# Tuning a nanobody against a DUF4440 protein

The target is a DUF4440 domain-containing protein from a Rhodospirillaceae bacterium.

Target sequence: MSERDAVLFCNDAFYAAFAGRDVDAMESLWAKVDDVSVIHPGWEPLFGRDAVIESWVGILSNENSPAIECRAARAVVRGESATVVCFEEIEGNFLVATNLFVKQDGAWRMTHHQAAPTSGRPSPEDQDQPPSIN

Starting nanobody, numbered sequentially along the chain: QVQLQESGGGLVQAGGSLRLSCAASGSTSNVIWRTWYRQAPGKQREWVATMLFDGATNYASSVEGRFTLSRDNAKNTVYLQMNSLKPEDTAVYYCNLFGFMAQYWGQGTQVTVSS

In silico complex, binder last:
């Protein structure tokens, strides 16, 4: 498995944890360092692992949080860092997300998530691709 | 909390026009987008058109060129102008207001297009 494939697999696991409302899986995906951050749509930035994980606990335990499907994920690997940019589909509408990863003890772990509204959409070709492989 | 009221539905002949309104009461400061969906009997709910908070619009391919979104910020209202209506546009139209951790739905307004 290439490093790019490994990063995309971790990105898929993040969206699977979201879809399953799986707090334990979400916590395990995030790097075990304090230099992590998140910007949820409409929120101020949150810094530090405790704040980031607390935000996910709140979001994943809220039955009103949206169902999100990742579309058209593209990964770039630069040594032991990686960036994934993707669309997040919510019943016909889209956010665009940036997900950052570092390699920690041989595994890719998330260090940043940011999602924002967009009027853009994935191309028809990209919309039919499974999110795990580019 | 936010309440949404759709209006403007009705019976119209093919080729005709209707304008739907979605008026919001309550605070909408955290709203990311406002969306029209439609649902015909026995079918899945279908995305129609969306206006983002900054006024940008997107349309489903089945309605693009025929339907136009607009807004009146003073009335906290989004409008869907529906022109060149077809029998296939017959459905209950729902307004949805999305704020990430909260969604609000109107009760729906019936649009019936006769041939």
């Amino acid at each position: 498995m290439s490093e790019r494939d490994a990063v995309l697999f971790c990105n898929d696991a993040f969206y699977a944890a979201f879809a399953g409302r799986d707090v334990d899986a979400m916590e395990s995906l995030w790097a075990k360092v304090d230099d992590v951050s998140v910007i949820h749509p409409g929120w101020e930035p949150l810094f530090g692992r405790d704040a980031v994980i607390e935000s996910w606990v709140g979001i994943l335990s809220n039955e009103n949080s949206p169902a999100i499907e990742c579309r058209a994920a593209r990964a770039v690997v630069r040594g032991e860092s990686a960036t994934v940019v993707c669309f997040e589909e919510i019943e016909g509408n889209f956010l665009v997300a940036t997900n950052l990863f570092v390699k920690q003890d041989g595994a890719w772990r998330m260090t940043h998530h940011q999602a924002a509204p967009t009027s853009g959409r994935p191309s028809p070709e990209d919309q039919d691709q499974p999110p795990s492989i580019n | 909390q936010v309440q949404l009221q759709e209006s403007g539905g009705g019976l119209v002949q093919a080729g005709g026009s209707l304008r739907l309104s979605c008026a919001a009461s309550g605070s909408t400061s955290n709203v990311i987008w406002r969306t029209w969906y439609r649902q015909a009997p026995g079918k899945q709910r279908e995305w129609v058109a969306t206006m983002l908070f900054d006024g940008a619009t997107n349309y489903a391919s089945s309605v693009e060129g025929r339907f136009t979104l607009s807004r009146d910020n003073a009335k906290n209202t989004v409008y869907l102008q529906m022109n060149s209506l077809k029998p296939e546009d017959t459905a209950v139209y729902y307004c949805n207001l999305f704020g990430f951790m909260a969604q609000y739905w109107g009760q729906g307004t019936q649009v019936t297009v006769s041939s």

Every structure and outcome here reflects a prediction model's view of the interface, and none is a lab measurement.

## L52Q/F98S

In the starting nanobody, L52 in CDR2 rests against target T118 and S119, while F98 in CDR3 lies on target P66 and I90. Is L52Q/F98S predicted to help or hurt the interaction?

Hurt, badly. The model cannot place this mutant with any confidence, so the starting design remains the incumbent, our best so far. Both swaps trade a hydrophobic side chain for a polar one, which may remove needed packing, but we cannot tell which matters more.

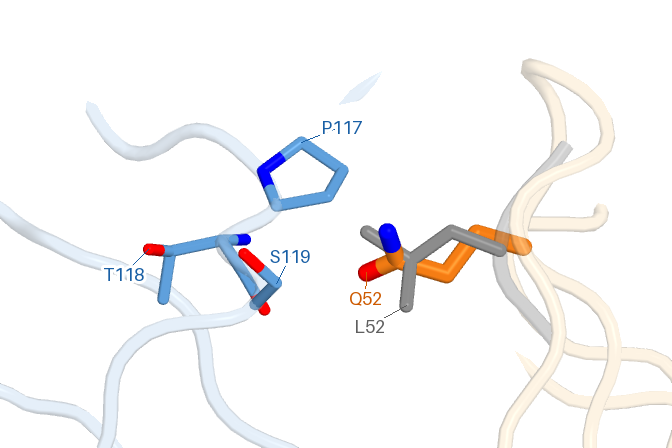
L52Q near target P117, T118 and S119, with the old side chain in gray, the new one in orange and target residues in blue. Each close-up shows one of several predicted models, with close polar atoms joined by dashes; some don't hold up in repeat predictions, and the text doesn't count them.

## F98Y

This swap adds a hydroxyl to the binder ring that touches target P66 and I90. Would ordering F98Y be expected to get us a better binder?

Yes, and it becomes the incumbent. Y98 keeps those contacts and reaches target L95. Nearby, binder M101 picks up target F18, H40 and P41, while binder F100 lets go of H40 and P41. The gain may come from this resettling of CDR3, since no hydrogen bond appears for the hydroxyl.

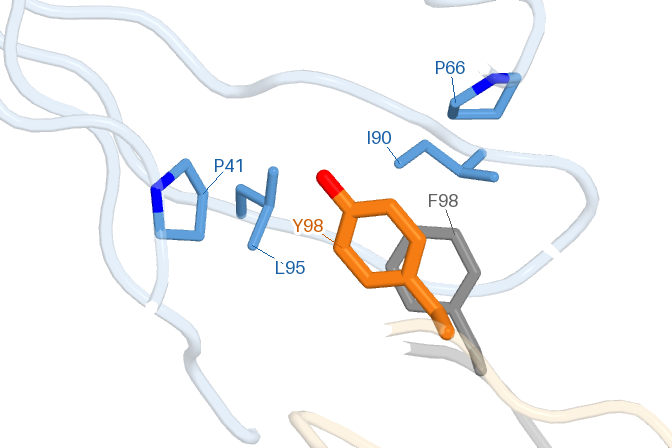
F98Y with target P41, P66, I90 and L95.

## Y104Q

Binder Y104, at the end of CDR3, only grazes target N64. Does Y104Q raise predicted binding?

No, it stays about the same, and the incumbent holds. Glutamine brushes N64 just as lightly, which suggests that the aromatic ring contributes little here.

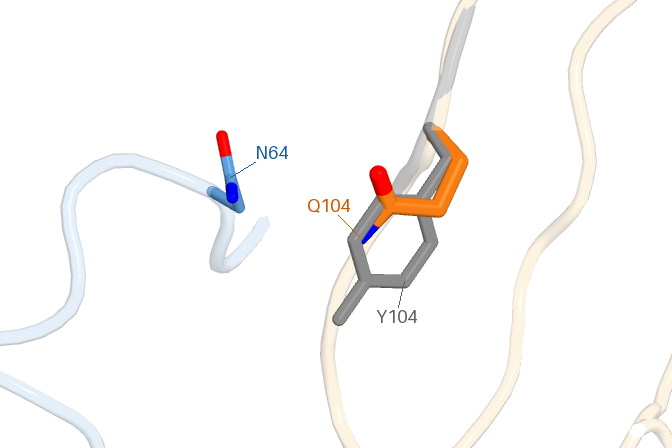
Y104Q beside target N64.

## W33L

Binder W33 in CDR1 spreads across target I90, N93, F94 and L95, all strand residues. Where should W33L rank against the incumbent in predicted binding?

Far below it. The mutant has no convincing docked position, and the swap is dropped. Leucine is hydrophobic too, but probably cannot cover the surface that tryptophan's broad, flat rings do.

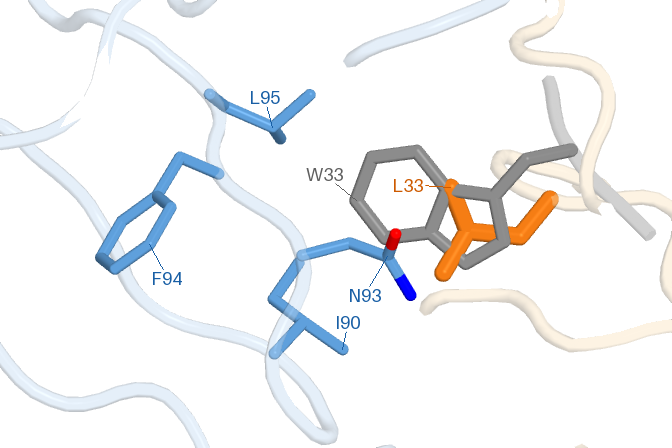
W33L with target I90, N93, F94 and L95.

## W33L/Y98F

Here the same leucine comes with a return to phenylalanine at 98. The incumbent's W33 covers target I90 and N93 through L95, and its Y98 touches P66, I90 and L95. Should we expect the pair to help or hurt?

Hurt, by a wide margin, so neither swap is kept. L33 holds only target N93, F98 loses L95, and binder M101 gives up target F18, H40 and P41. Since W33L is so costly alone, this says little about Y98F.

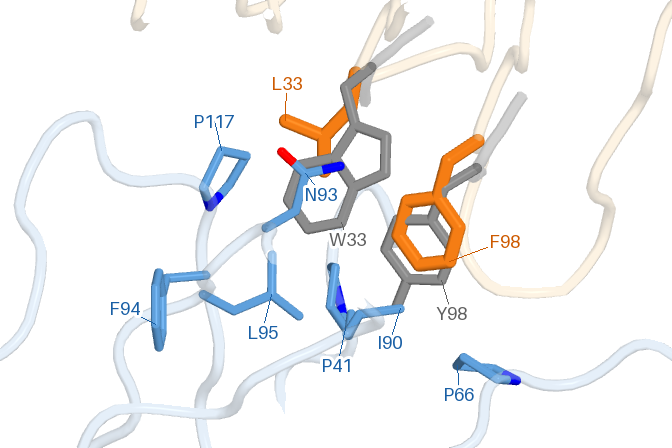
W33L/Y98F with target P41, P66, I90, N93, F94, L95 and P117.

## F100I

In the incumbent, F100 of CDR3 leans on target W43, a loop residue. Is F100I worth ordering as a better binder?

No, it is predicted to be much worse and is set aside. Yet I100 touches target F18, P41 and I59 as well as W43, while binder M101 loses F18. A branched side chain may suit W43 less than a flat ring, or may crowd M101. The added contacts alone would not have suggested this result.

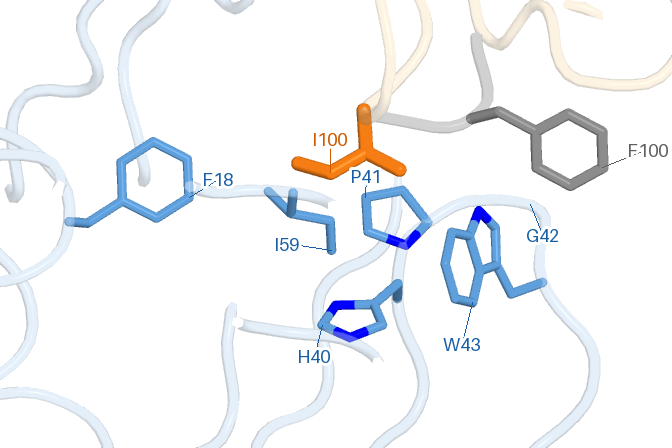
F100I among target F18, H40, P41, G42, W43 and I59.

## Y104L

Back at binder Y104, with its glancing touch on target N64, does leucine improve modelled binding?

No, it is essentially unchanged, and tyrosine stays. L104 makes no lasting contact with the target. With glutamine and leucine both tolerated, this side chain looks peripheral.

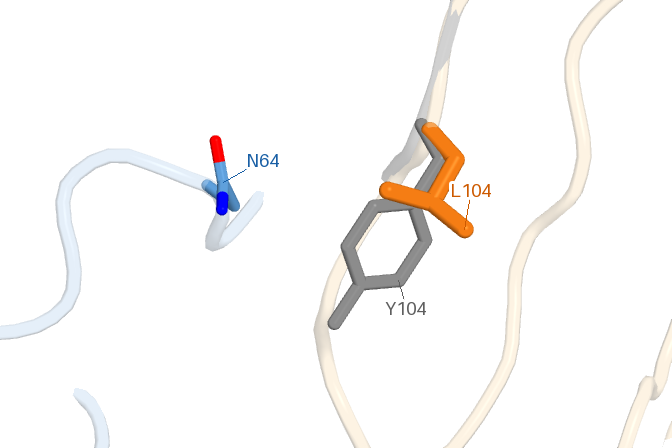
Y104L beside target N64.

## I32Y

Binder I32 in CDR1 touches target prolines P41 and P117. How does I32Y compare with the incumbent in the prediction?

It ranks below, and isoleucine stays. Y32 keeps both prolines, adds target G42 and hydrogen bonds to its backbone, so the contacts do not explain the drop. One possibility is that a compact side chain fits this spot more comfortably.

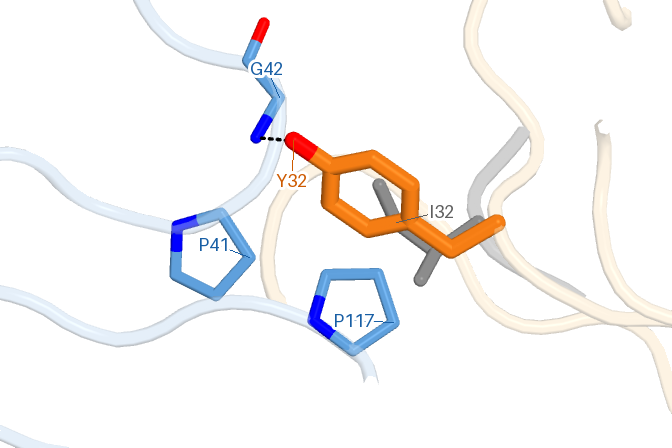
I32Y with target P41, G42 and P117.

## I32K/Y104H

This mutant puts lysine where binder I32 meets target P41 and P117, and histidine where binder Y104 skims target N64. Does the model expect that to help or hurt?

Hurt, severely. It finds no reliable way to seat the nanobody, and the incumbent stands. Given the tolerance at 104, a charged lysine against the nonpolar prolines is the likelier cause, though neither swap is tested alone.

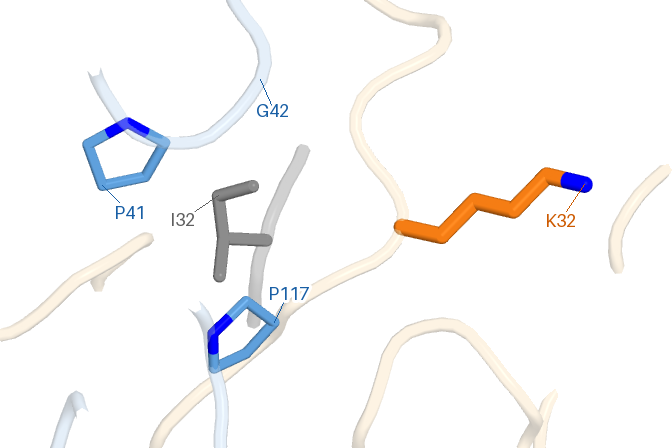
I32K, with the mutant laid onto the earlier design's pose, near target P41, G42 and P117.

## F100H/Q103L

Both positions are in CDR3. Binder F100 rests on target W43, while binder Q103 touches target P66 and forms a backbone-to-backbone hydrogen bond with N64. Would ordering F100H/Q103L give us a better predicted binder?

Yes. Both swaps join F98Y in the new incumbent. L103 keeps the backbone bond and P66, and extends to target I90. H100 makes only faint contact with W43, but binder M101 now meets that residue, and binder W105 reaches target E91. Leucine plausibly suits the hydrophobic P66 and I90 patch, and histidine preserves a flat ring at 100, but the credit cannot be divided.

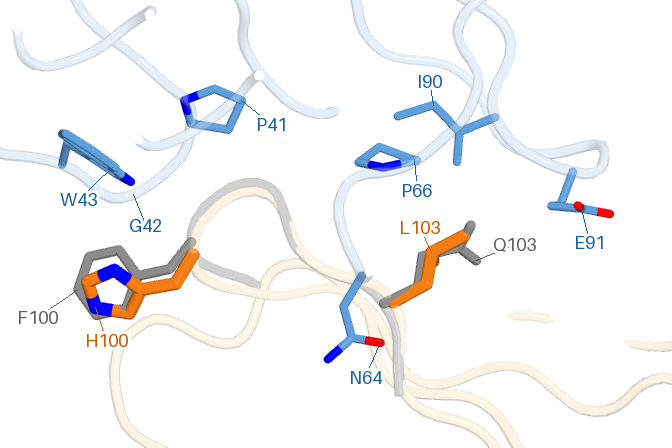
F100H/Q103L with target P41, G42, W43, N64, P66, I90 and E91.

## N58D

Binder N58 in CDR2 sits against target S119. Does the negative charge of N58D strengthen predicted binding?

No, it comes out about even and is not carried forward. D58 forms a salt bridge with target R121, but neither it nor binder L52 now touches S119. The charge pair may only repay the lost contact and the cost of shedding water.

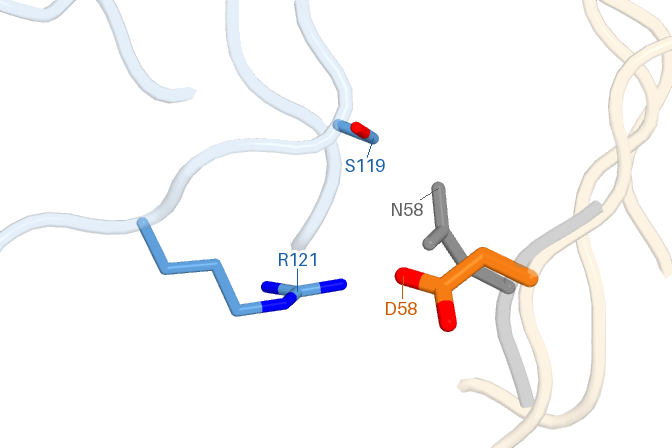
N58D with target S119 and R121.

## W33L/N58K

Next, leucine replaces binder W33 over target I90 and N93 through L95, and lysine replaces binder N58 beside target S119. Where does the model rank this mutant?

Far below the incumbent, which carries on unchanged. K58 still touches S119, but L33 again retains only N93. New hydrogen bonds, from binder Y37 to target N93 and binder H100 to target W43, do not rescue it. The missing tryptophan is probably enough to explain the fall.

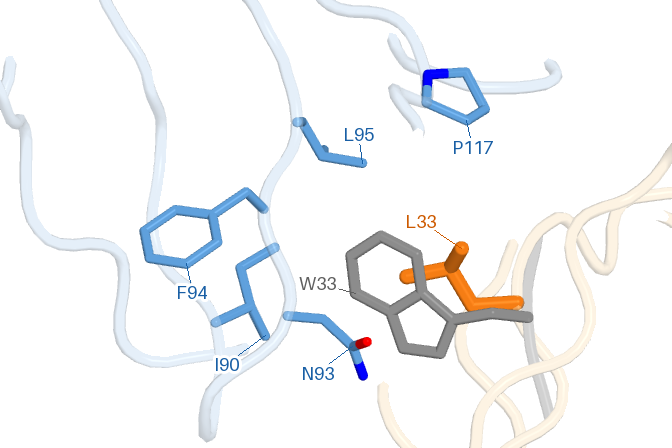
W33L with target I90, N93, F94, L95 and P117.

## L52I/L103T

Binder L52 contacts target S119, and binder L103 lies on target P66 and I90 while its backbone bonds to N64. Is L52I/L103T predicted to help or hurt?

Neither, really, so both leucines stay. I52 adds target P117 and T118. T103 keeps P66 and the backbone bond but loses I90, and binder W105 slips off target E91. A gain and a loss may cancel, or both swaps may simply be mild.

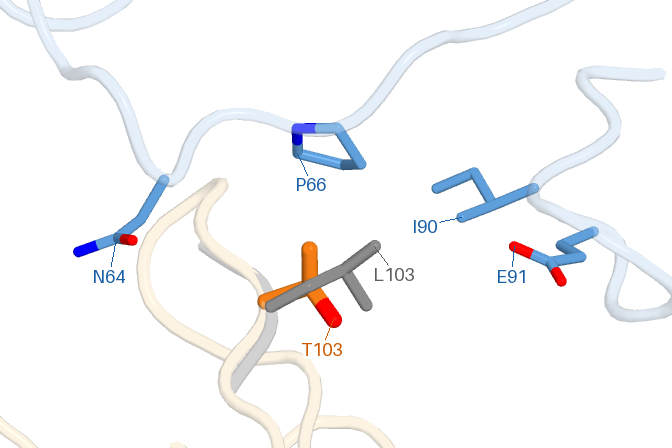
L103T with target N64, P66, I90 and E91.

## Y98F

Binder Y98 touches target P66, I90 and L95, now with H100 and L103 nearby in its loop. Should we expect a better binder from ordering Y98F?

Yes, and it takes over as the incumbent. F98 keeps the same partners, including L95, which it missed in the starting design. Binder M101 loses target W43. The contacts do not explain the gain, but the reversal suggests that the preferred ring depends on the rest of CDR3.

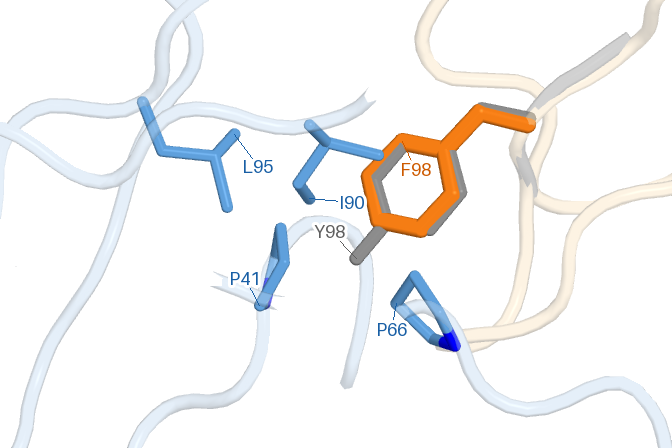
Y98F with target P41, P66, I90 and L95.

## W33N

Binder W33 now spans target I90, N93, F94, L95 and P117. Does a small polar asparagine increase computed binding?

No, the mutant is predicted to bind worse, and tryptophan stays. N33 is left with a fleeting touch on N93. Like leucine, it seems too small to cover this surface.

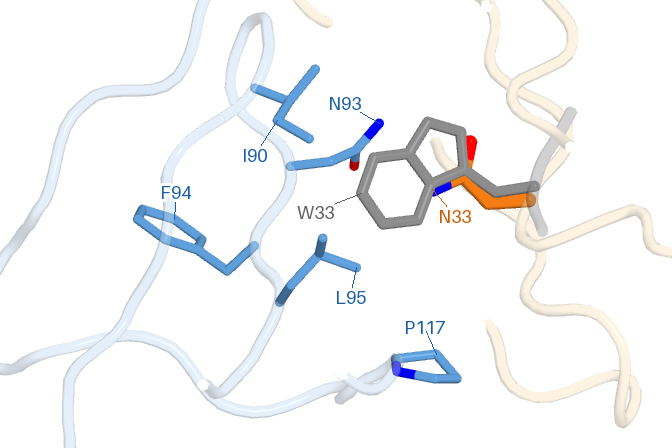
W33N with target I90, N93, F94, L95 and P117.

## What this target wants

The best design is the Y98F mutant. With position 98 back where it began, it differs from the start only by F100H/Q103L, yet it ranks far higher and has a confidently predicted interface.

Final nanobody: QVQLQESGGGLVQAGGSLRLSCAASGSTSNVIWRTWYRQAPGKQREWVATMLFDGATNYASSVEGRFTLSRDNAKNTVYLQMNSLKPEDTAVYYCNLFGHMALYWGQGTQVTVSS

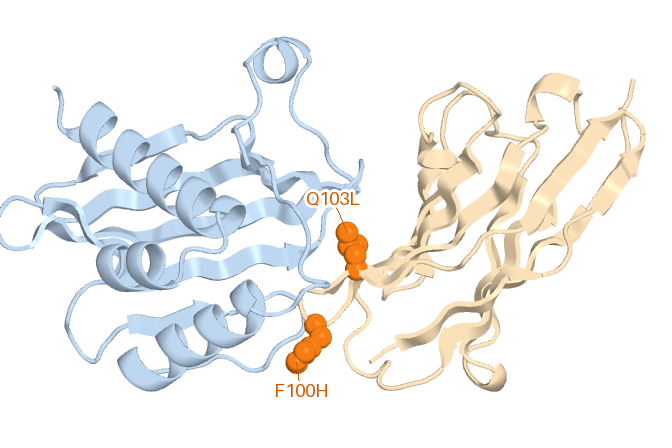
The final complex, with the target in pale blue, the binder in pale orange and the side chains that differ from the start as orange spheres.

Above all, the predictions favor tryptophan at binder position 33, covering target I90, N93, F94, L95 and P117. Beside it, they favor compact, hydrophobic I32 against the target's P41 and P117.

In CDR3, they favor an aromatic ring at 98 over target P66, I90 and L95, with phenylalanine preferred once H100 and L103 are present. That pair puts a flat ring against target W43, hydrogen bonded to it in the final model, and a hydrophobic side chain on P66 and I90. Between them, binder M101 touches target F18, P41, I59 and P66, while the backbone at 103 bonds to target N64.

Polar contacts complete the modelled interface. Binder T35 and T50 hydrogen bond to target N93, binder Y37 bonds to the backbone of target E91, and binder R45 forms a salt bridge with E91. These binder residues are never varied, so their importance is untested.

Binder position 104 looks permissive, and aspartate at 58 makes little difference. The predictions argue against shrinking W33, against tyrosine or probably lysine at 32, against isoleucine at 100, and against making 52 and 98 polar together. They also warn that an extra hydrogen bond or salt bridge need not make a better design.